# Designing an antibody Fv against ribosomal protein bL21

The surface this Fv covers is mostly β-strand, with exposed hydrophobic side chains among polar ones and a small loop at one side. It belongs to the large ribosomal subunit protein bL21 from Chlorobiales. The structures here are models, and every statement about binding is a prediction drawn from them, not a measurement.

Target: MRALVEISDKQFFVTEGEKLFVPTQKAEAGDTLTFEKVLLQSDGAAASLSPSCKVTAKLLRHIKGDKVTVFKKKRRKRYRVTRGHRQGFSEIEILSVA

Starting Fv: VH: QVQLQQSGPELVRPGVSVKISCKGSGYTFTSHNMHWVKQSHAKSLEWIGVFFLVFNYINYNQKFKGRATMTVDKSSSTAYMELARLTSEDSAIYYCARDPGGKDLYLDMDYWGQGTSVTVSS VL: DIVLTQSPASLAVSLGQRATISCRASESVLMGSSNQLNWFQQKPGQPPKLLISAASSLESGVPARFIGSGSGTDFSLNIHPVEEDDTAMYFCQQDYMLPLTFGGGTKLEIK

Computed backbone of the complex, before any changes:
Amino acid sequence: MRALVEISDKQFFVTEGEKLFVPTQKAEAGDTLTFEKVLLQSDGAAASLSPSCKVTAKLLRHIKGDKVTVFKKKRRKRYRVTRGHRQGFSEIEILSVA
Amino acid sequence: QVQLQQSGPELVRPGVSVKISCKGSGYTFTSHNMHWVKQSHAKSLEWIGVFFLVFNYINYNQKFKGRATMTVDKSSSTAYMELARLTSEDSAIYYCARDPGGKDLYLDMDYWGQGTSVTVSS
Amino acid sequence: DIVLTQSPASLAVSLGQRATISCRASESVLMGSSNQLNWFQQKPGQPPKLLISAASSLESGVPARFIGSGSGTDFSLNIHPVEEDDTAMYFCQQDYMLPLTFGGGTKLEIK
Repeated sequence: MRALVEISDKQFFVTEGEKLFVPTQKAEAGDTLTFEKVLLQSDGAAASLSPSCKVTAKLLRHIKGDKVTVFKKKRRKRYRVTRGHRQGFSEIEILSVA
Repeated sequence: QVQLQQSGPELVRPGVSVKISCKGSGYTFTSHNMHWVKQSHAKSLEWIGVFFLVFNYINYNQKFKGRATMTVDKSSSTAYMELARLTSEDSAIYYCARDPGGKDLYLDMDYWGQGTSVTVSS
Repeated sequence: DIVLTQSPASLAVSLGQRATISCRASESVLMGSSNQLNWFQQKPGQPPKLLISAASSLESGVPARFIGSGSGTDFSLNIHPVEEDDTAMYFCQQDYMLPLTFGGGTKLEIK
């Protein structure tokens, strides 16, 4: 079972049992999430638009993207360099598309 | 053999619309998806959207939503893309591309049309 | 939107040698065990042609000397041995999320 689902204003093709990274979700590891903005659904043999279809997922962890923070102190004492921001993501596992 | 035959070159003034056609042959037109892609003179490629023919559903790149209109004529196996309110930045080659993903929602643009050159000049 | 950054912008490779083209994604495109990254070849005056899907799966009719590799955010296309017919632009493209996006392209020339 596969669907086109909207999560945090981004659209993903998701399949039951697969893991993916999405924008940071407001939940804790182990929580179940429900996404109701399902645009398309397919079981591989039949396809439909279904406003009642939902995607449930398990939140696995939160992570940050790659960034660099350089901190210089003592020997150069008054210098602290902070560069870039890390974009946050949540890893989720698709439990069902139904 | 799969073929996508696009309409010929367009030369238009700013502010008007163009409608490009893409006729598919050699496959079951209604069981495949149809994409539209813009290639600017800098060779960069930009996805406009996809028509999911099985679903009768269209997904537009937000950048083109409101200006691009994608339609199909299933009886003639022809897809159309109309782009409104053209500016010089719309001068590009426009491609149609199919994918075999119809019912399974996998998007691999495997066959492309020859391209339609659109020139917007004042 | 996922930004794909290709390098180099162009390269010239001697006949029979190896060409390596890199593609870096601004976000991971790995879904399960499948990398949602494709490679296209565009010869002068022609539309793009799909070479490789899912980072490493060769499309029908494409020579085995085209090898895609990588995972997550870092991908490469290797061509070995390079033949004269390989003169083209090469693009990576992701289908991890919408909108679909392409890399800026890499021009390969045979010197």

Numbering runs sequentially along each chain, without an antibody numbering scheme. Each variant is built on and compared with the incumbent, the best design so far.

## Light CDR3 and the central strand

Light Y96L is predicted to strengthen binding and becomes the incumbent. The tyrosine lies against target F12 and L20 and hydrogen-bonds to the backbone of F21. Leucine keeps only F12 of these, but forms a backbone-to-backbone hydrogen bond with target F13. Light E27 also gains a salt bridge to target K10. A smaller hydrophobe may let the loop settle closer to the strand.

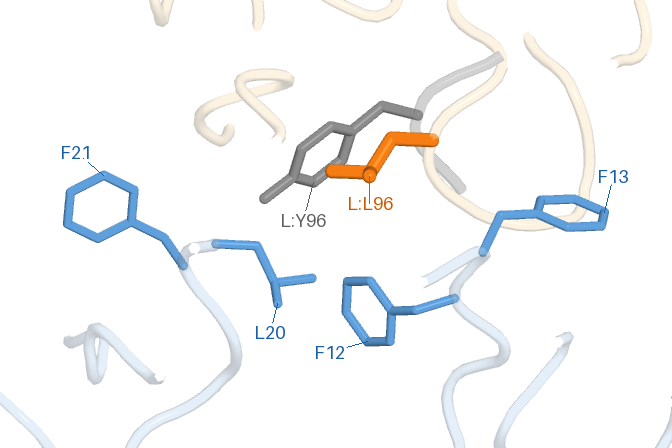
Light Y96L beside target F12, F13, L20 and F21, with the old side chain gray, the new one orange and the target blue. These views use one predicted model apiece and draw its polar contacts as dashes; the text counts only contacts that most of the models share.

## Heavy CDR3 and CDR2

Heavy K103F is predicted to weaken binding sharply. Lysine rests against target D43, whereas phenylalanine spreads along G44 through A47 and its backbone hydrogen-bonds to S42. The broader contact does not explain the result. Removing a positive charge beside an aspartate may be the cost.

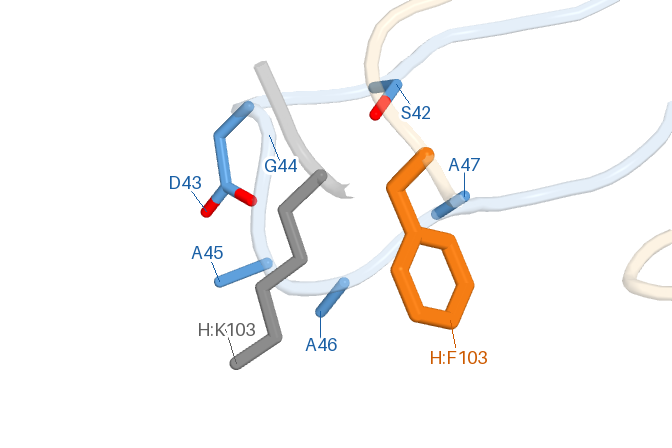
Heavy K103F beside target S42 through A47.

With heavy F52H, predicted binding is also much weaker. Phenylalanine touches target F13 and L40, while histidine keeps only L40, and heavy N59 loses its hydrogen bond to target Q11. A smaller, more polar ring probably suits this greasy patch poorly.

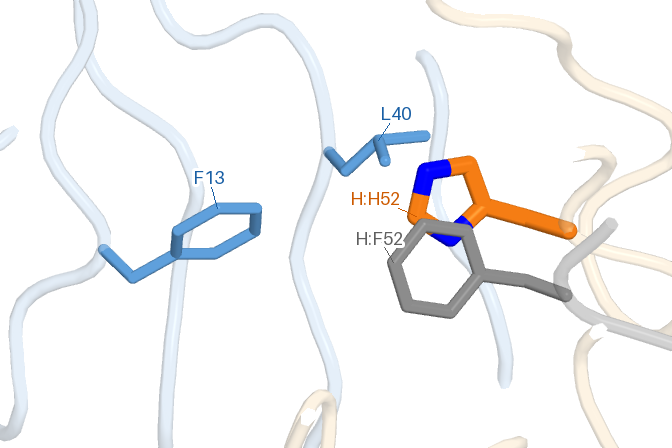
Heavy F52H with target F13 and L40.

## Light CDR1

Light M31L is predicted to strengthen binding, so it joins light Y96L in the incumbent. Both side chains touch target V14, E18 and L20, and heavy F52 slips away from target F13, so the contacts offer no clear reason for the gain. Leucine may fill the same space with less flexibility to lose.

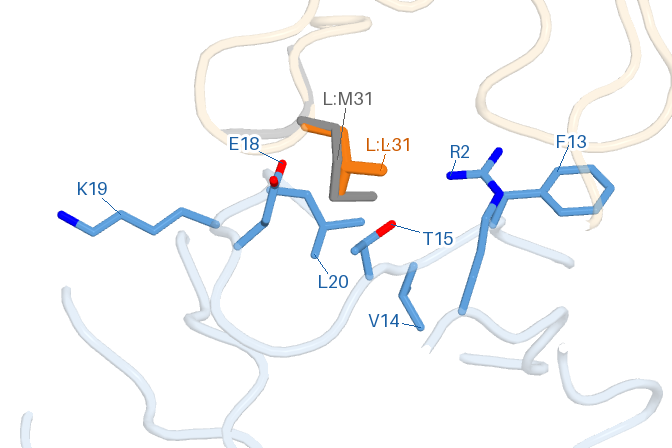
Light M31L near target V14, E18 and L20.

## Around target F12, F13 and L40

Heavy F52Q is predicted to weaken binding greatly. The phenylalanine covers target L40, but with glutamine the model finds no reliable placement for the Fv, leaving no new contacts to read. A polar amide is plausibly a poor partner for that leucine.

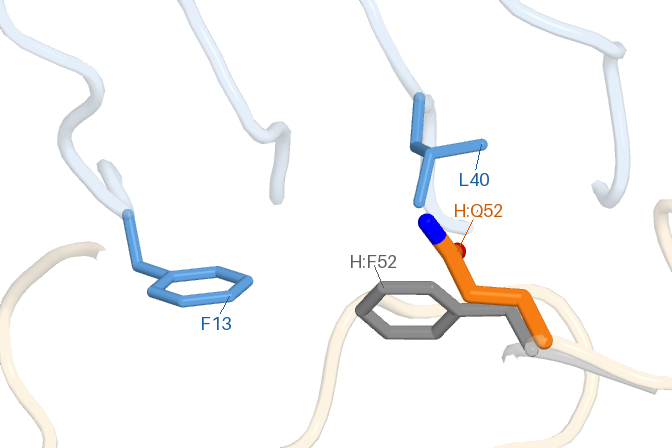
Heavy F52Q, laid onto the earlier design's pose, with target F13 and L40.

For light L96A, the prediction is a large loss of binding, again without a trustworthy complex. Alanine could in principle keep leucine's backbone bond to target F13, but a methyl group probably covers too little of F12. The benefit of shrinking this side chain has a limit.

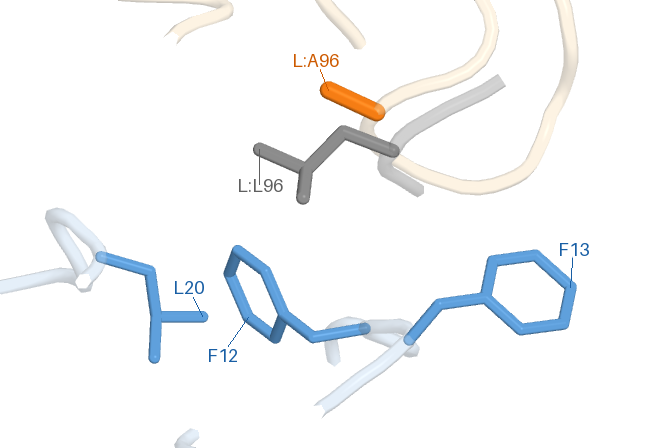
Light L96A with target F12, F13 and L20.

Light L98T leaves predicted binding about the same, and the incumbent stays. Threonine keeps the backbone bond to target Q11 and the contact with F13. It gives up target L4 but touches Q11 and adds a hydrogen bond to it, which looks like an even trade.

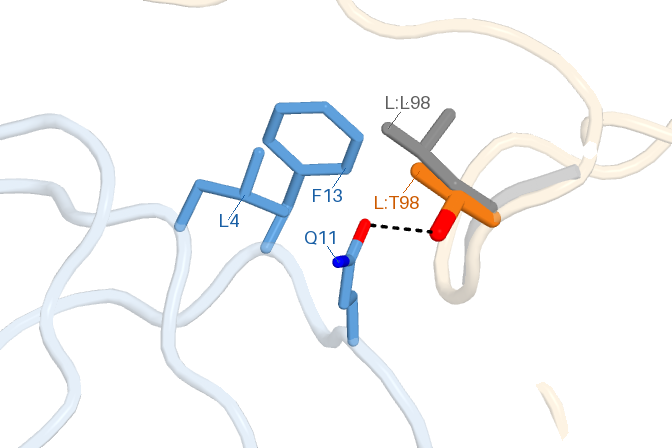
Light L98T with target L4, Q11 and F13.

Heavy F55Y is predicted to make little difference and is not kept. Both rings lie against target L40 and Q41, and the new hydroxyl reaches the Q41 backbone. That hydrogen bond may only repay the cost of taking these groups away from water.

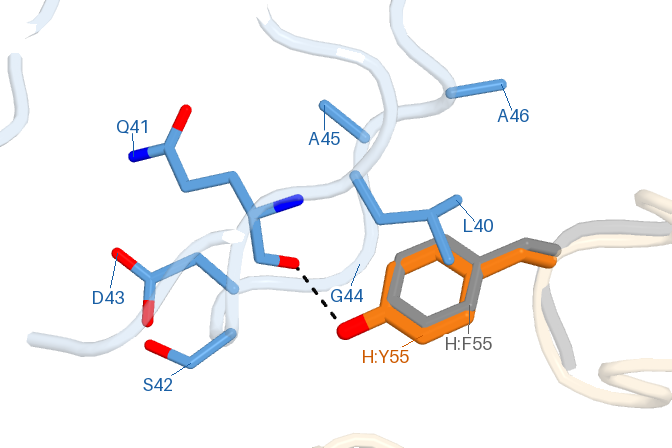
Heavy F55Y beside target L40, Q41 and the neighboring loop.

## The strand at target K19

Light G32S is predicted to weaken binding severely. Glycine pairs backbone to backbone with target K19, and the serine variant has no dependable bound model. The pairing may need a close approach, or backbone angles, that only glycine easily allows.

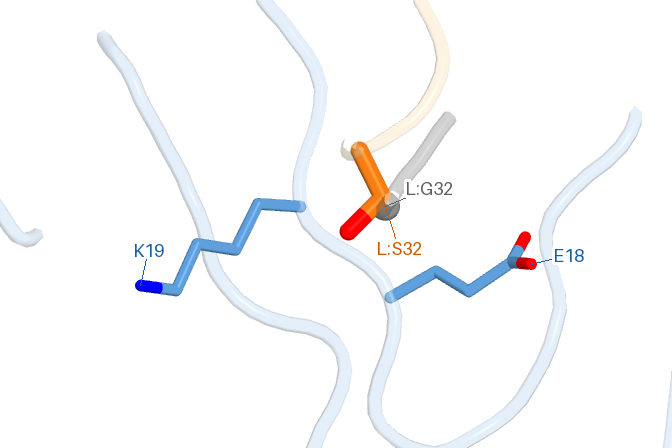
Light G32S with target E18 and K19.

## The heavy CDR3 tip

Predicted binding falls steeply with heavy L105Y. Leucine nestles among target R2, A3, F13, L40 and S42, with a backbone hydrogen bond to R2. Tyrosine yields no convincing arrangement, perhaps because its ring is too large for this site.

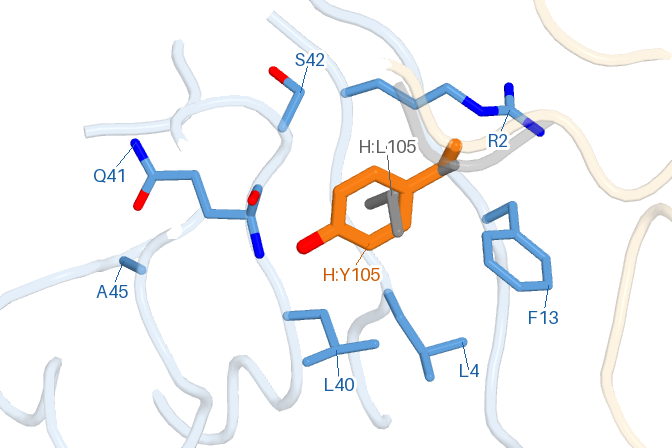
Heavy L105Y, laid onto the earlier design's pose, near target R2, F13, L40 and S42.

Heavy L105F is likewise predicted to weaken binding greatly. This variant does settle on the target, touching R2, F13, L40, Q41 and S42, but it loses A3 and the backbone bond to R2. Since phenylalanine has no hydroxyl, ring bulk is the likelier problem in both variants.

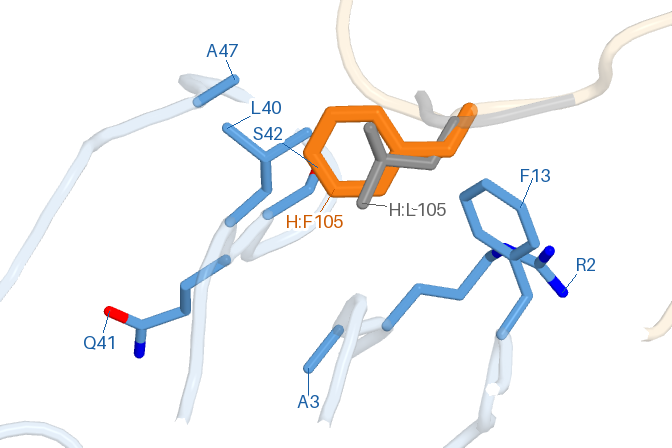
Heavy L105F with target R2, A3, F13, L40, Q41 and S42.

## The light-chain side of the interface

Light L96R is predicted to weaken binding drastically. The model cannot place it with confidence, so the fate of leucine's contacts with target F12 and F13 is unknown. Alongside the alanine result, this suggests that the site wants a side chain that is both substantial and uncharged.

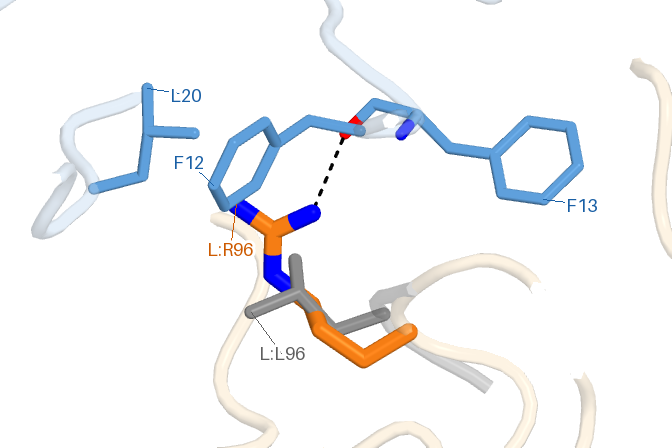
Light L96R with target F12, F13 and L20.

Light E27V is predicted to weaken binding, though less drastically. Valine still touches target F89 but cannot make glutamate's salt bridge to K10. The lost charge pair is the simplest explanation.

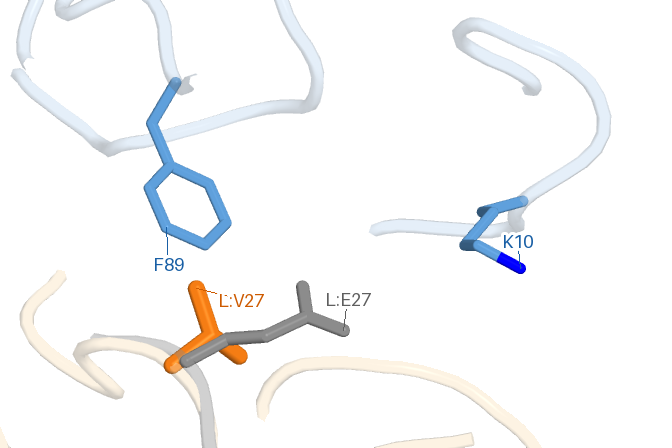
Light E27V with target K10 and F89.

## Heavy CDR2 at target L40

Heavy F52L brings a large predicted drop in binding. Where phenylalanine sits firmly against target L40, leucine only grazes it. Given the histidine and glutamine results, this position seems to need the reach of a full ring as well as a nonpolar surface.

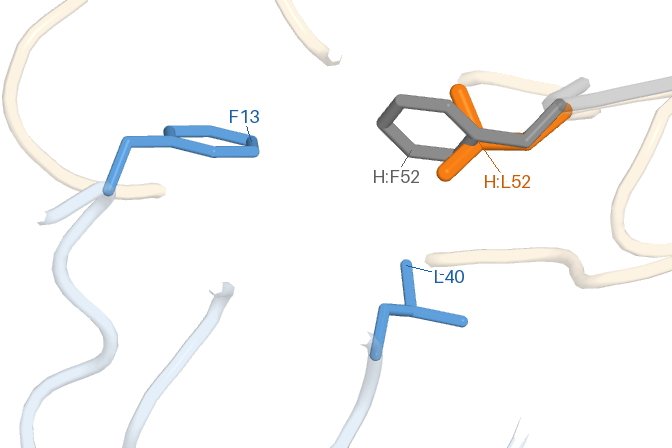
Heavy F52L with target F13 and L40.

## The light-chain backbone pairings

Light G32Y is predicted to weaken binding heavily, and no credible complex emerges to replace the one in which glycine pairs with target K19. Small serine and large tyrosine fare alike, which suggests that having any side chain here is the difficulty.

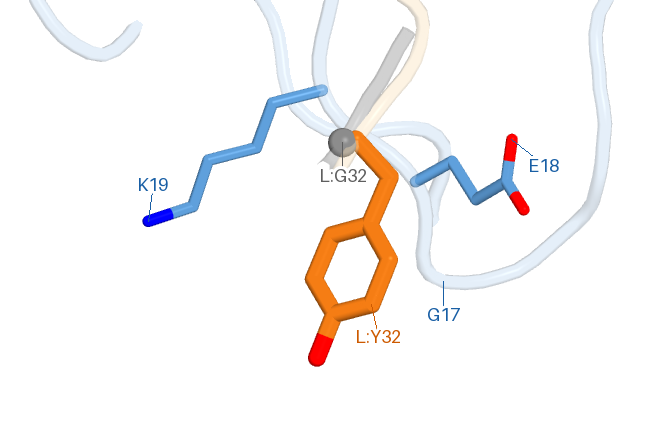
Light G32Y with target G17, E18 and K19.

Binding is predicted to be far weaker with light L98G. The backbone bond to target Q11 survives, but the contacts with L4 and F13 go. Heavy L105 also loses target F13, and light L96 loses F12. Threonine is tolerated here, so some side-chain coverage of F13 appears to matter more than leucine itself.

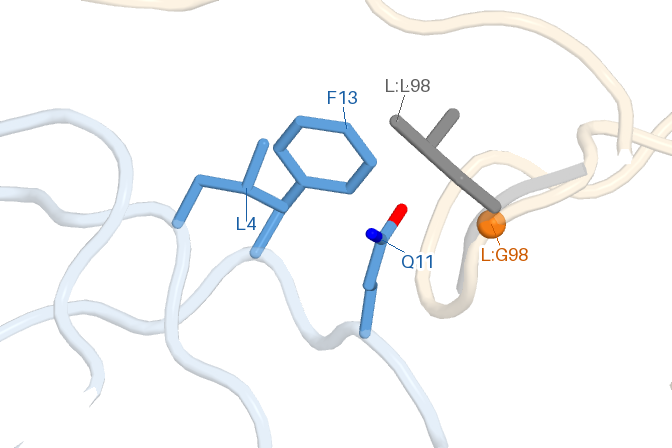
Light L98G with target L4, Q11 and F13.

## The flanks at target A47 and L20

Heavy F55L is predicted to strengthen binding greatly and enters the incumbent. Leucine keeps target L40 and exchanges Q41 for A47 and S48, while heavy D104 now meets target G44. A compact branched side chain may fit this corner better than either ring. The same substitution is costly at heavy 52, so local shape seems decisive.

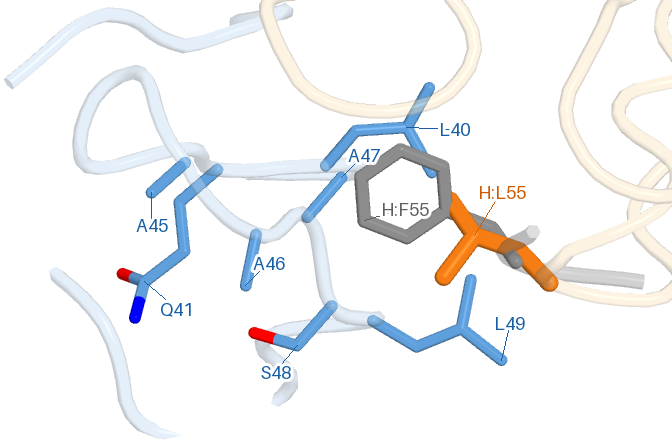
Heavy F55L with target L40, Q41, A47 and S48.

Light L31F is predicted to weaken binding by a wide margin. Leucine fits against target V14, E18 and L20, whereas phenylalanine leaves the bound position uncertain. Methionine and leucine both fit, so a rigid ring may crowd the site.

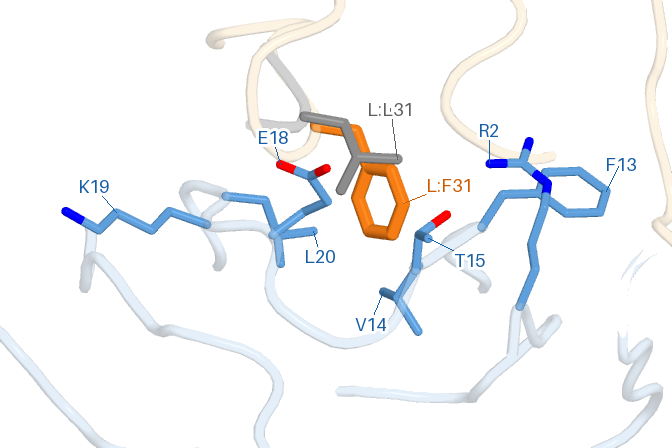
Light L31F, laid onto the earlier design's pose, near target V14, E18 and L20.

## The resulting Fv

The best design overall carries light Y96L + light M31L + heavy F55L. It has a confidently modeled interface and is predicted to bind much more strongly than the start.

Final Fv: VH: QVQLQQSGPELVRPGVSVKISCKGSGYTFTSHNMHWVKQSHAKSLEWIGVFFLVLNYINYNQKFKGRATMTVDKSSSTAYMELARLTSEDSAIYYCARDPGGKDLYLDMDYWGQGTSVTVSS VL: DIVLTQSPASLAVSLGQRATISCRASESVLLGSSNQLNWFQQKPGQPPKLLISAASSLESGVPARFIGSGSGTDFSLNIHPVEEDDTAMYFCQQDLMLPLTFGGGTKLEIK

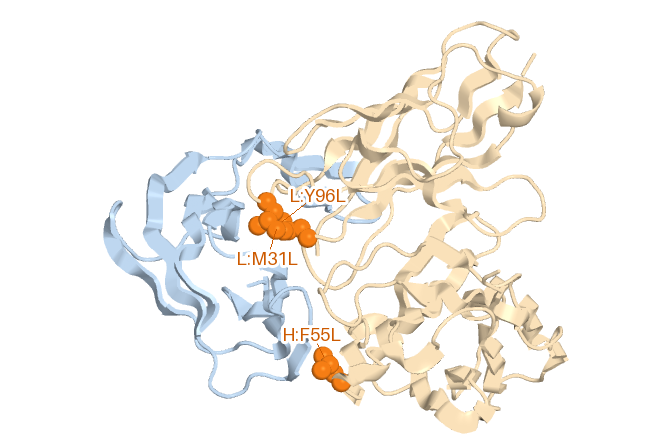
The final complex, with the target pale blue, the binder pale orange and the side chains that differ from the start as orange spheres.

## What this target wants

The predictions favor hydrophobic side chains of well-matched size around target F12, F13, L20 and L40. Leucine does best among the residues tried at light 31, light 96, heavy 55 and heavy 105. Heavy 52 favors phenylalanine against target L40, and light 98 takes leucine or threonine against target F13.

They also favor keeping the backbone hydrogen bonds from light 32, 96 and 98 to target K19, F13 and Q11, and from heavy 105 to target R2. Light 32 is best left as glycine. At the edges, lysine is preferred to phenylalanine at heavy 103, and glutamate to valine at light 27, although the salt bridge to target K10 is absent from the final model.

The models argue against rings at heavy 105 or light 31, smaller or polar residues at heavy 52, arginine at light 96, and stripping light 96 or 98 down to a tiny residue. An added contact or hydrogen bond does not by itself predict stronger binding.